# Fitting a helical minibinder to adenylate cyclase

This site on adenylate cyclase from the fish group Percomorphaceae posed a problem of mixed chemistry. Hydrophobic side chains lay among charged groups and exposed backbone, spread over helices, strands and loops. A binder had to cover the greasy patches without stranding polar groups away from water.

Target sequence: DPRHFHQWLTDPAAQSDRSSEVWITRGQQEDPSGHGGAEQRLEATARLDFLWRLQARKEVEDMKELREHNECLLLNILPAHVAQHFLERDRNNELYSQSYERVGVLFASLPGFSKFYEQKELIHQHVECLRLLNHIITGFDELMDECYFQEVEKIKTIGSSYMAASGLSPDRQVRAFSPSCEDAWSHLTELVLFALAMQEILKHINTHTGNSFQLRVGIAHGPVIAGVIGATKPQYDIWGTTVNLASRMESTGVSGRIQVPQTTSCILVERGFLRQLRGSIYIKGISERHGKVRHRVSSVNYGIM

Starting minibinder, 73 residues: GSSFRYSQEDLQRLINLTFRIYQYLVSQIDDPEDKERLSELFTRVIYALADNNNEELVEILEELRKFVKEVFS

None of these binders was made or assayed; all structures and binding effects were predicted. Each mutant was built on, and compared with, the best design up to that point, called the template.

## Q12A

The predicted outcome of Q12A for target engagement was essentially no change. Like the original glutamine, alanine in binder helix 1 rested against target Ile225. Nearby hydrogen bonds from binder Gln8 and Asn16 disappeared at little apparent cost. The template kept Gln12.

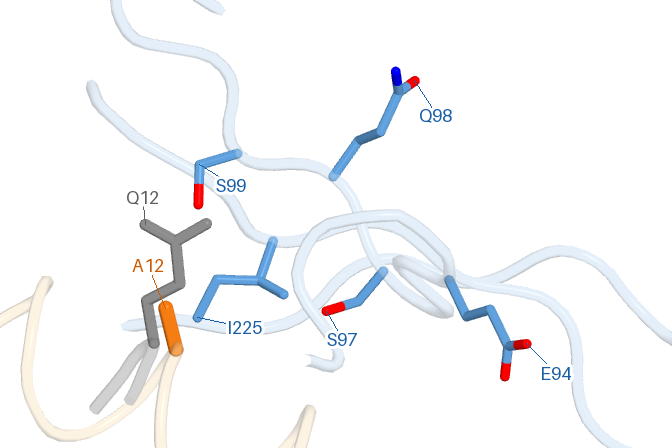
Q12A, with the old side chain in gray, the new one in orange and target residues, including Ser97, Ser99 and Ile225, in blue. Only one of the repeated predictions is pictured each time, with dashes for its possible hydrogen bonds; the description keeps to bonds found in a majority of the models.

## Q28F

Relative to the template, Q28F strengthened the modelled association. Neither side chain at this helix 1 position touched the target steadily, so direct contacts did not explain the gain. The effect may have been indirect, since binder Arg20 and Tyr24 gained hydrogen bonds to target Asn92 and His85, respectively. This mutant became the template.

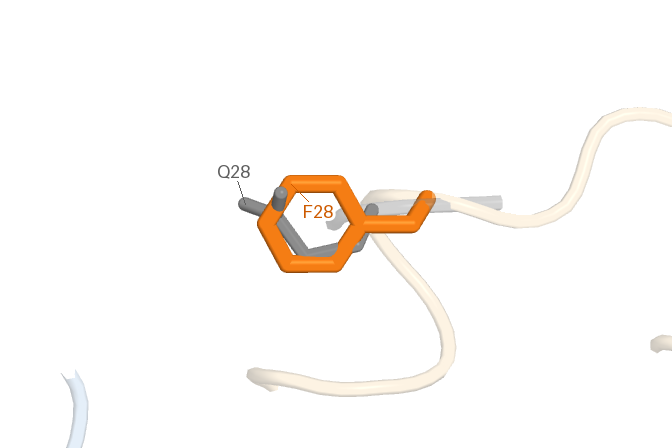
Q28F, with no target residue near enough to be drawn.

## I15Y

I15Y was predicted to strongly disfavor complex formation. Ile15 in binder helix 1 had contacted both Ile225 and Trp239 on the target's strands. Tyrosine kept only Ile225, the binder shifted, and its Gln8 lost hold of target Ser99 and Pro223. The ring was probably too bulky for a space that suited a compact, branched side chain.

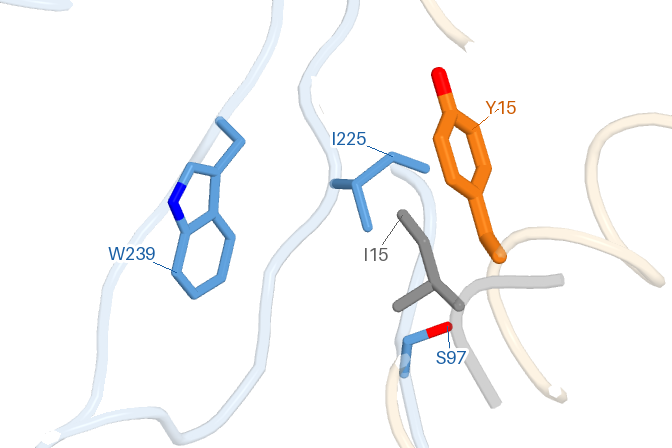
I15Y beside target Ser97, Ile225 and Trp239.

## Q8K

For predicted binding, Q8K was highly detrimental. Gln8 in binder helix 1 had lain against target Pro223 and Ile225 while hydrogen-bonding to Ser99 and the backbone of Val224. The mutant could not be placed reliably, leaving its contacts unknown. Because the Q12A mutant had tolerated losing those hydrogen bonds, lysine's charge or length may have been the greater problem.

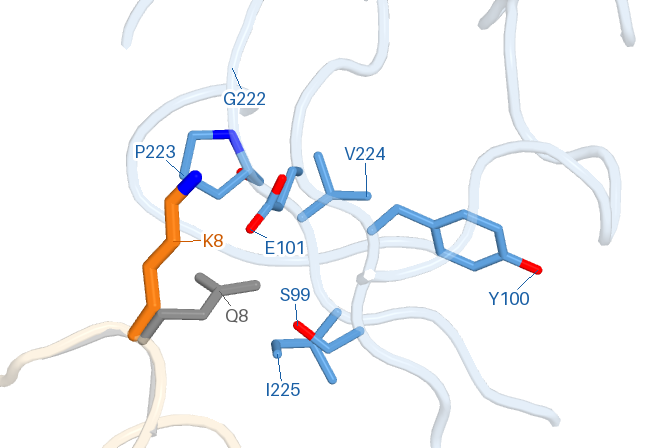
Q8K overlaid on the template's pose, with target Ser99, Pro223, Val224 and Ile225.

## I21L

With I21L, computed binding got worse. Ile21 in binder helix 1 had nestled among target Leu74, Leu75, Leu78 and Phe86, and leucine lost the contact with Leu75. The two side chains share a size and are both hydrophobic, which suggested that the position of the branch mattered in this patch.

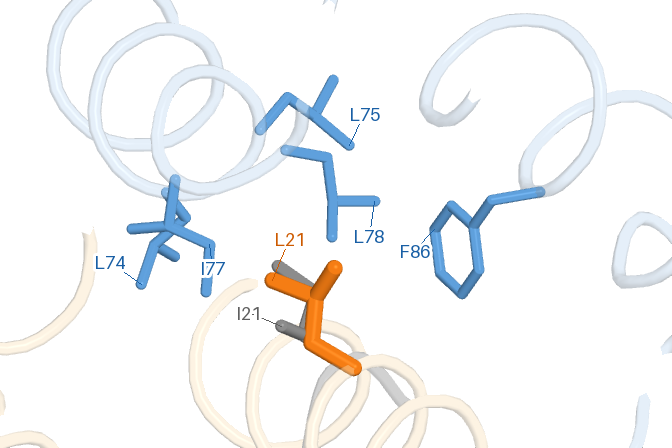
I21L among target Leu74, Leu75, Leu78 and Phe86.

## R65Y

Applied to this binder, R65Y was predicted to be very damaging to binding. Arg65 in binder helix 3 had leaned on target Asn76 and Ile77, which tyrosine only grazed. More distant contacts also went, including the hydrogen bond from binder Tyr24 to target His85. A large, rigid ring may have disturbed how the helices sat on the target.

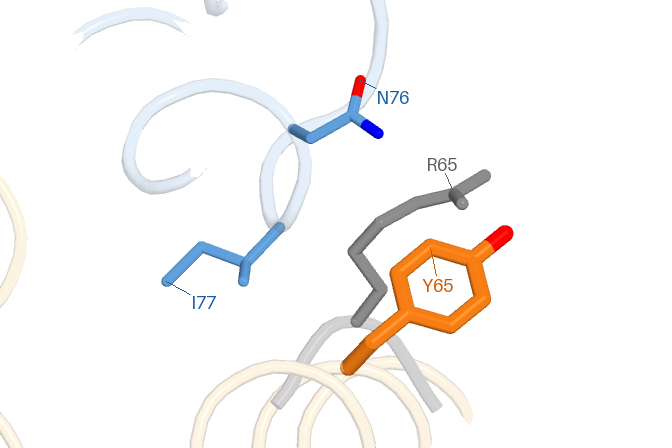
R65Y next to target Asn76 and Ile77.

## Y47Q

The expected result of Y47Q was a large loss of target engagement. Tyr47 in binder helix 2 had done two jobs, lying against target Trp239 and hydrogen-bonding to target Lys156 and Asp237. No trustworthy arrangement emerged for the mutant complex. Glutamine can form hydrogen bonds, but it probably lacked the reach and broad aromatic face needed here.

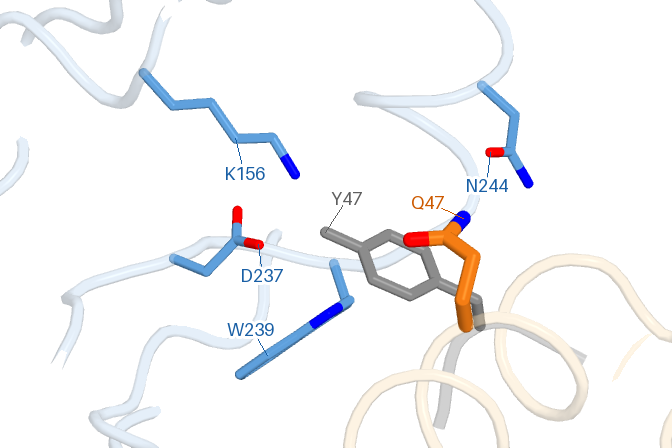
Y47Q with target Lys156, Asp237, Trp239 and Asn244.

## D51Y

Compared with the template, D51Y weakened the predicted association. Asp51 in binder helix 2 had only brushed target Asn244, and tyrosine made fuller contact. Elsewhere, however, binder Arg20 lost target Asn92 and approached the like-charged target Arg89. The added bulk may have improved local packing at the expense of the wider fit.

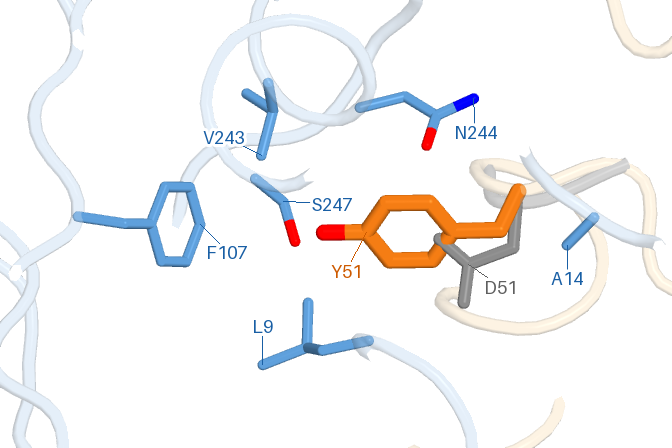
D51Y near target Phe107, Val243 and Asn244, with the template overlaid on the mutant's pose.

## L64E

L64E was expected to disfavor complex formation severely. Leu64 in binder helix 3 had touched target Ile77, and glutamate still did. Placing a carboxylate against a hydrocarbon side chain strips away water without supplying a polar partner, which plausibly explained the loss even though the contact survived.

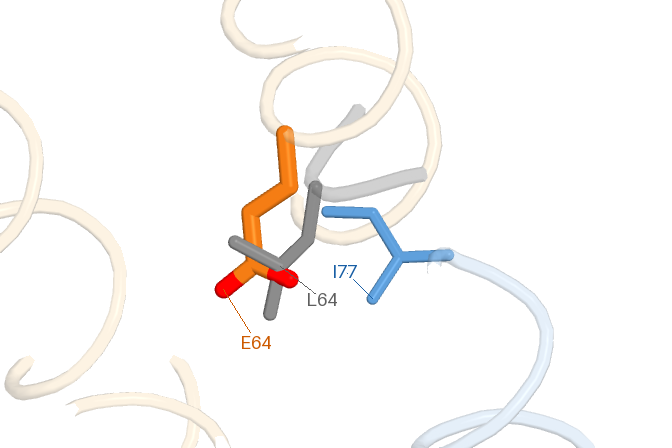
L64E beside target Ile77.

## R20D

For modelled binding, R20D was detrimental. Arg20 in binder helix 1 had stretched along target Phe86 and Tyr96 and hydrogen-bonded to Asn92. Aspartate retained both aromatic neighbors and exchanged the Asn92 contact for a salt bridge to target Arg91 and a hydrogen bond to Tyr96. Binder Asn16 and Tyr24 also lost hydrogen bonds, and these losses perhaps outweighed the new charge pair.

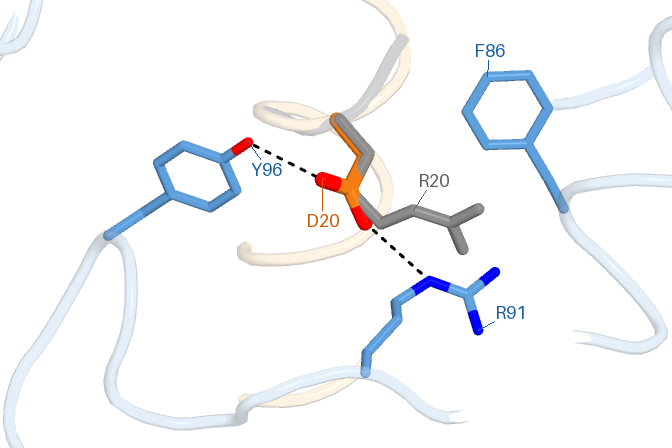
R20D with target Phe86, Arg91 and Tyr96, the template overlaid on the mutant's pose.

## D51H

When it came to D51H, predicted binding got much worse. Like tyrosine, histidine pressed more closely on target Asn244 than aspartate had, while contacts slipped elsewhere, including that between binder Tyr6 and target Arg67. Together, the two mutants suggested that this helix 2 position preferred aspartate's small size or negative charge to a ring.

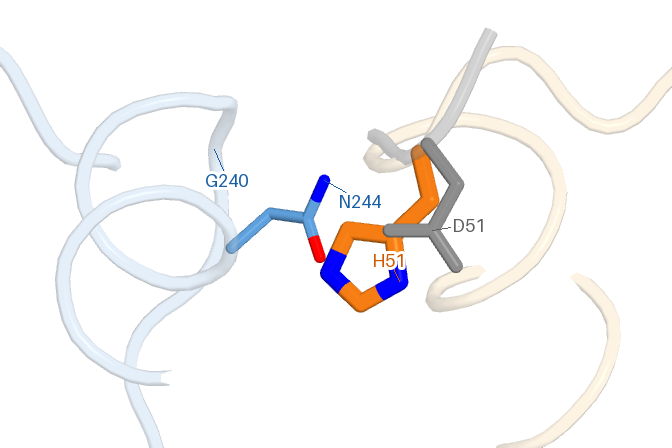
D51H beside target Gly240 and Asn244.

## L11N

In this binder, L11N was predicted to harm binding greatly. Leu11 in helix 1 had made a hydrophobic contact with target Ile225, whereas the mutant had no dependable binding pose. Asparagine is close to leucine in size, so its polar amide was the likely difficulty against this nonpolar surface.

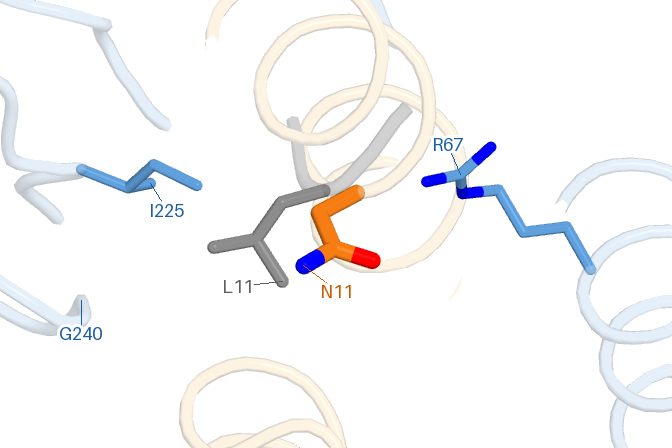
L11N with target Arg67, Ile225 and Gly240.

## F19L

The computed outcome of F19L for target engagement was an improvement. Phe19 in binder helix 1 had contacted target Tyr96, Val228, Ile229 and Trp239, and leucine kept all but Val228. Meanwhile, binder Asn16 gained contact with target Tyr96 and a hydrogen bond to the Glu94 backbone, and binder Tyr22 regained target Ile229. The smaller side chain may have let its neighbors settle more snugly. The template now carried Q28F+F19L.

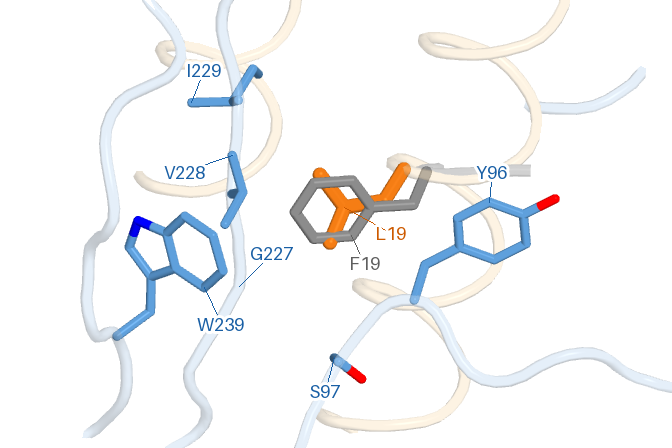
F19L among target Tyr96, Val228, Ile229 and Trp239.

## R65H

Relative to the new template, R65H left the modelled association about the same. Histidine, like tyrosine earlier, scarcely reached target Asn76 and Ile77, so losing arginine's contacts could not alone explain the R65Y result. Here binder Val68 and Phe72 picked up target Pro79. That compensation, the smaller ring or the changed template could have accounted for the difference. Arg65 was retained.

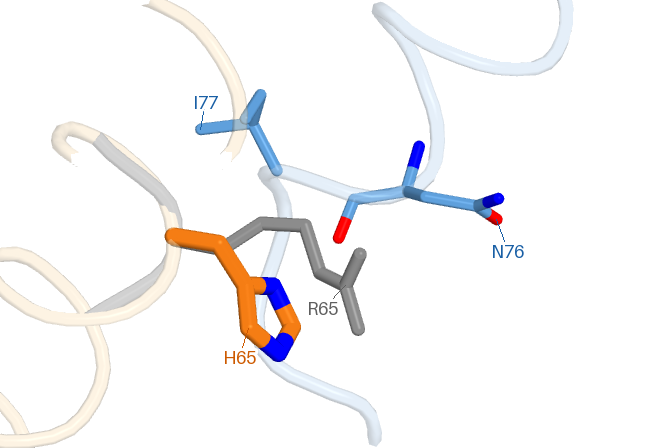
R65H near target Asn76 and Ile77, with the template overlaid on the mutant's pose.

## Y6F

Y6F was predicted to disfavor complex formation sharply. Tyr6, in the binder's opening loop, had lain along target Met63, Leu66 and Arg67 and hydrogen-bonded to Asn70. Phenylalanine lost that bond and the Met63 contact, and binder Asn54 lost its own bond to target Asn70. Since the mutation removed only a hydroxyl, that group probably helped organize a small polar network.

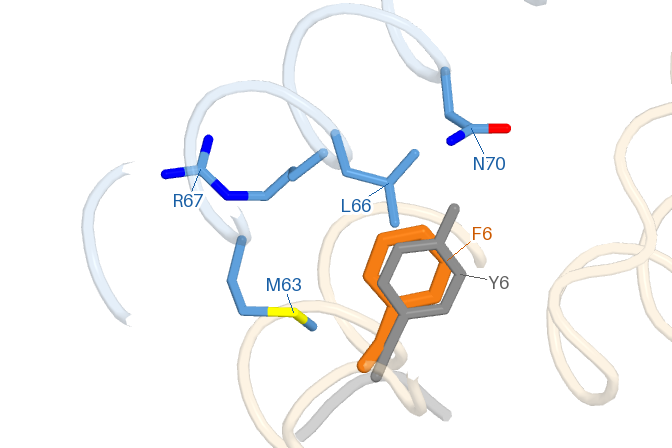
Y6F with target Met63, Leu66, Arg67 and Asn70.

## N16D

For predicted binding, N16D was roughly neutral. Asn16 in binder helix 1 had hydrogen-bonded to the target loop at Glu94, Tyr96 and Ser97. The similarly shaped aspartate kept the bonds to Tyr96 and Ser97, while binder Arg20 took up the Glu94 backbone, possibly offsetting the loss there. The template kept Asn16.

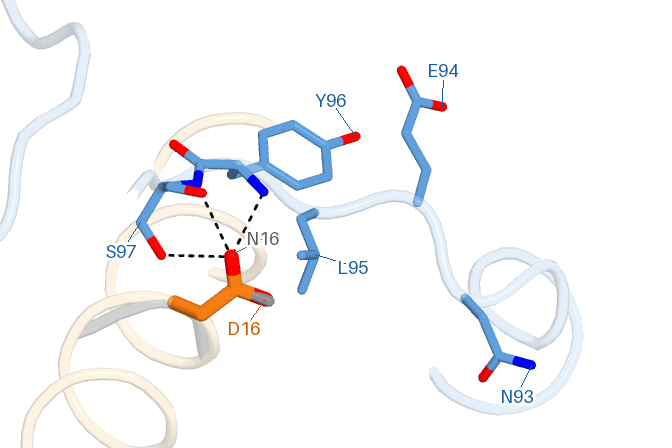
N16D beside target Glu94, Leu95, Tyr96 and Ser97.

## The final design: Q28F+F19L

The best design carried Q28F+F19L. It had a confidently modelled interface and was predicted to bind far better than the starting minibinder.

Final sequence: GSSFRYSQEDLQRLINLTLRIYQYLVSFIDDPEDKERLSELFTRVIYALADNNNEELVEILEELRKFVKEVFS

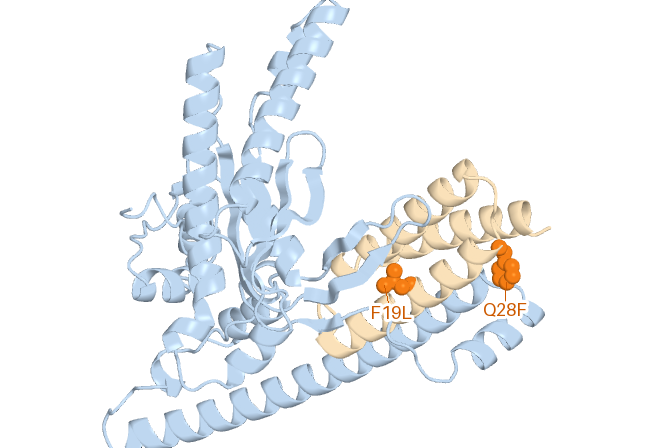
The final complex, with the target in pale blue, the binder in pale orange and the side chains of binder Leu19 and Phe28 as orange spheres.

## What this target wanted from a binder

The predictions favored well-fitted aliphatic side chains on the hydrophobic patches. Binder Leu11, Ile15 and Leu19 covered the target strand surface formed by Ile225, Ile229 and Trp239, while binder Ile21 and Leu64 met the target stretch from Leu74 to Leu78. Phenylalanine was also preferred to glutamine at binder position 28, although it made no steady target contact.

Around those patches, the models favored side chains that combined packing with hydrogen bonding: binder Tyr6 at target Asn70, binder Gln8 at target Ser99 and Val224, and binder Tyr47 at target Lys156 and Trp239. Binder positions 12, 16 and 65 tolerated alanine, aspartate and histidine, respectively.

The predictions argued against polar or charged replacements for the binder's leucines at 11 and 64, rings at 15 and 51, lysine at 8, aspartate at 20 and tyrosine at 65. Even moving a branch at 21 or removing a hydroxyl at 6 weakened predicted binding, and a new local contact did not ensure a better fit across the whole interface.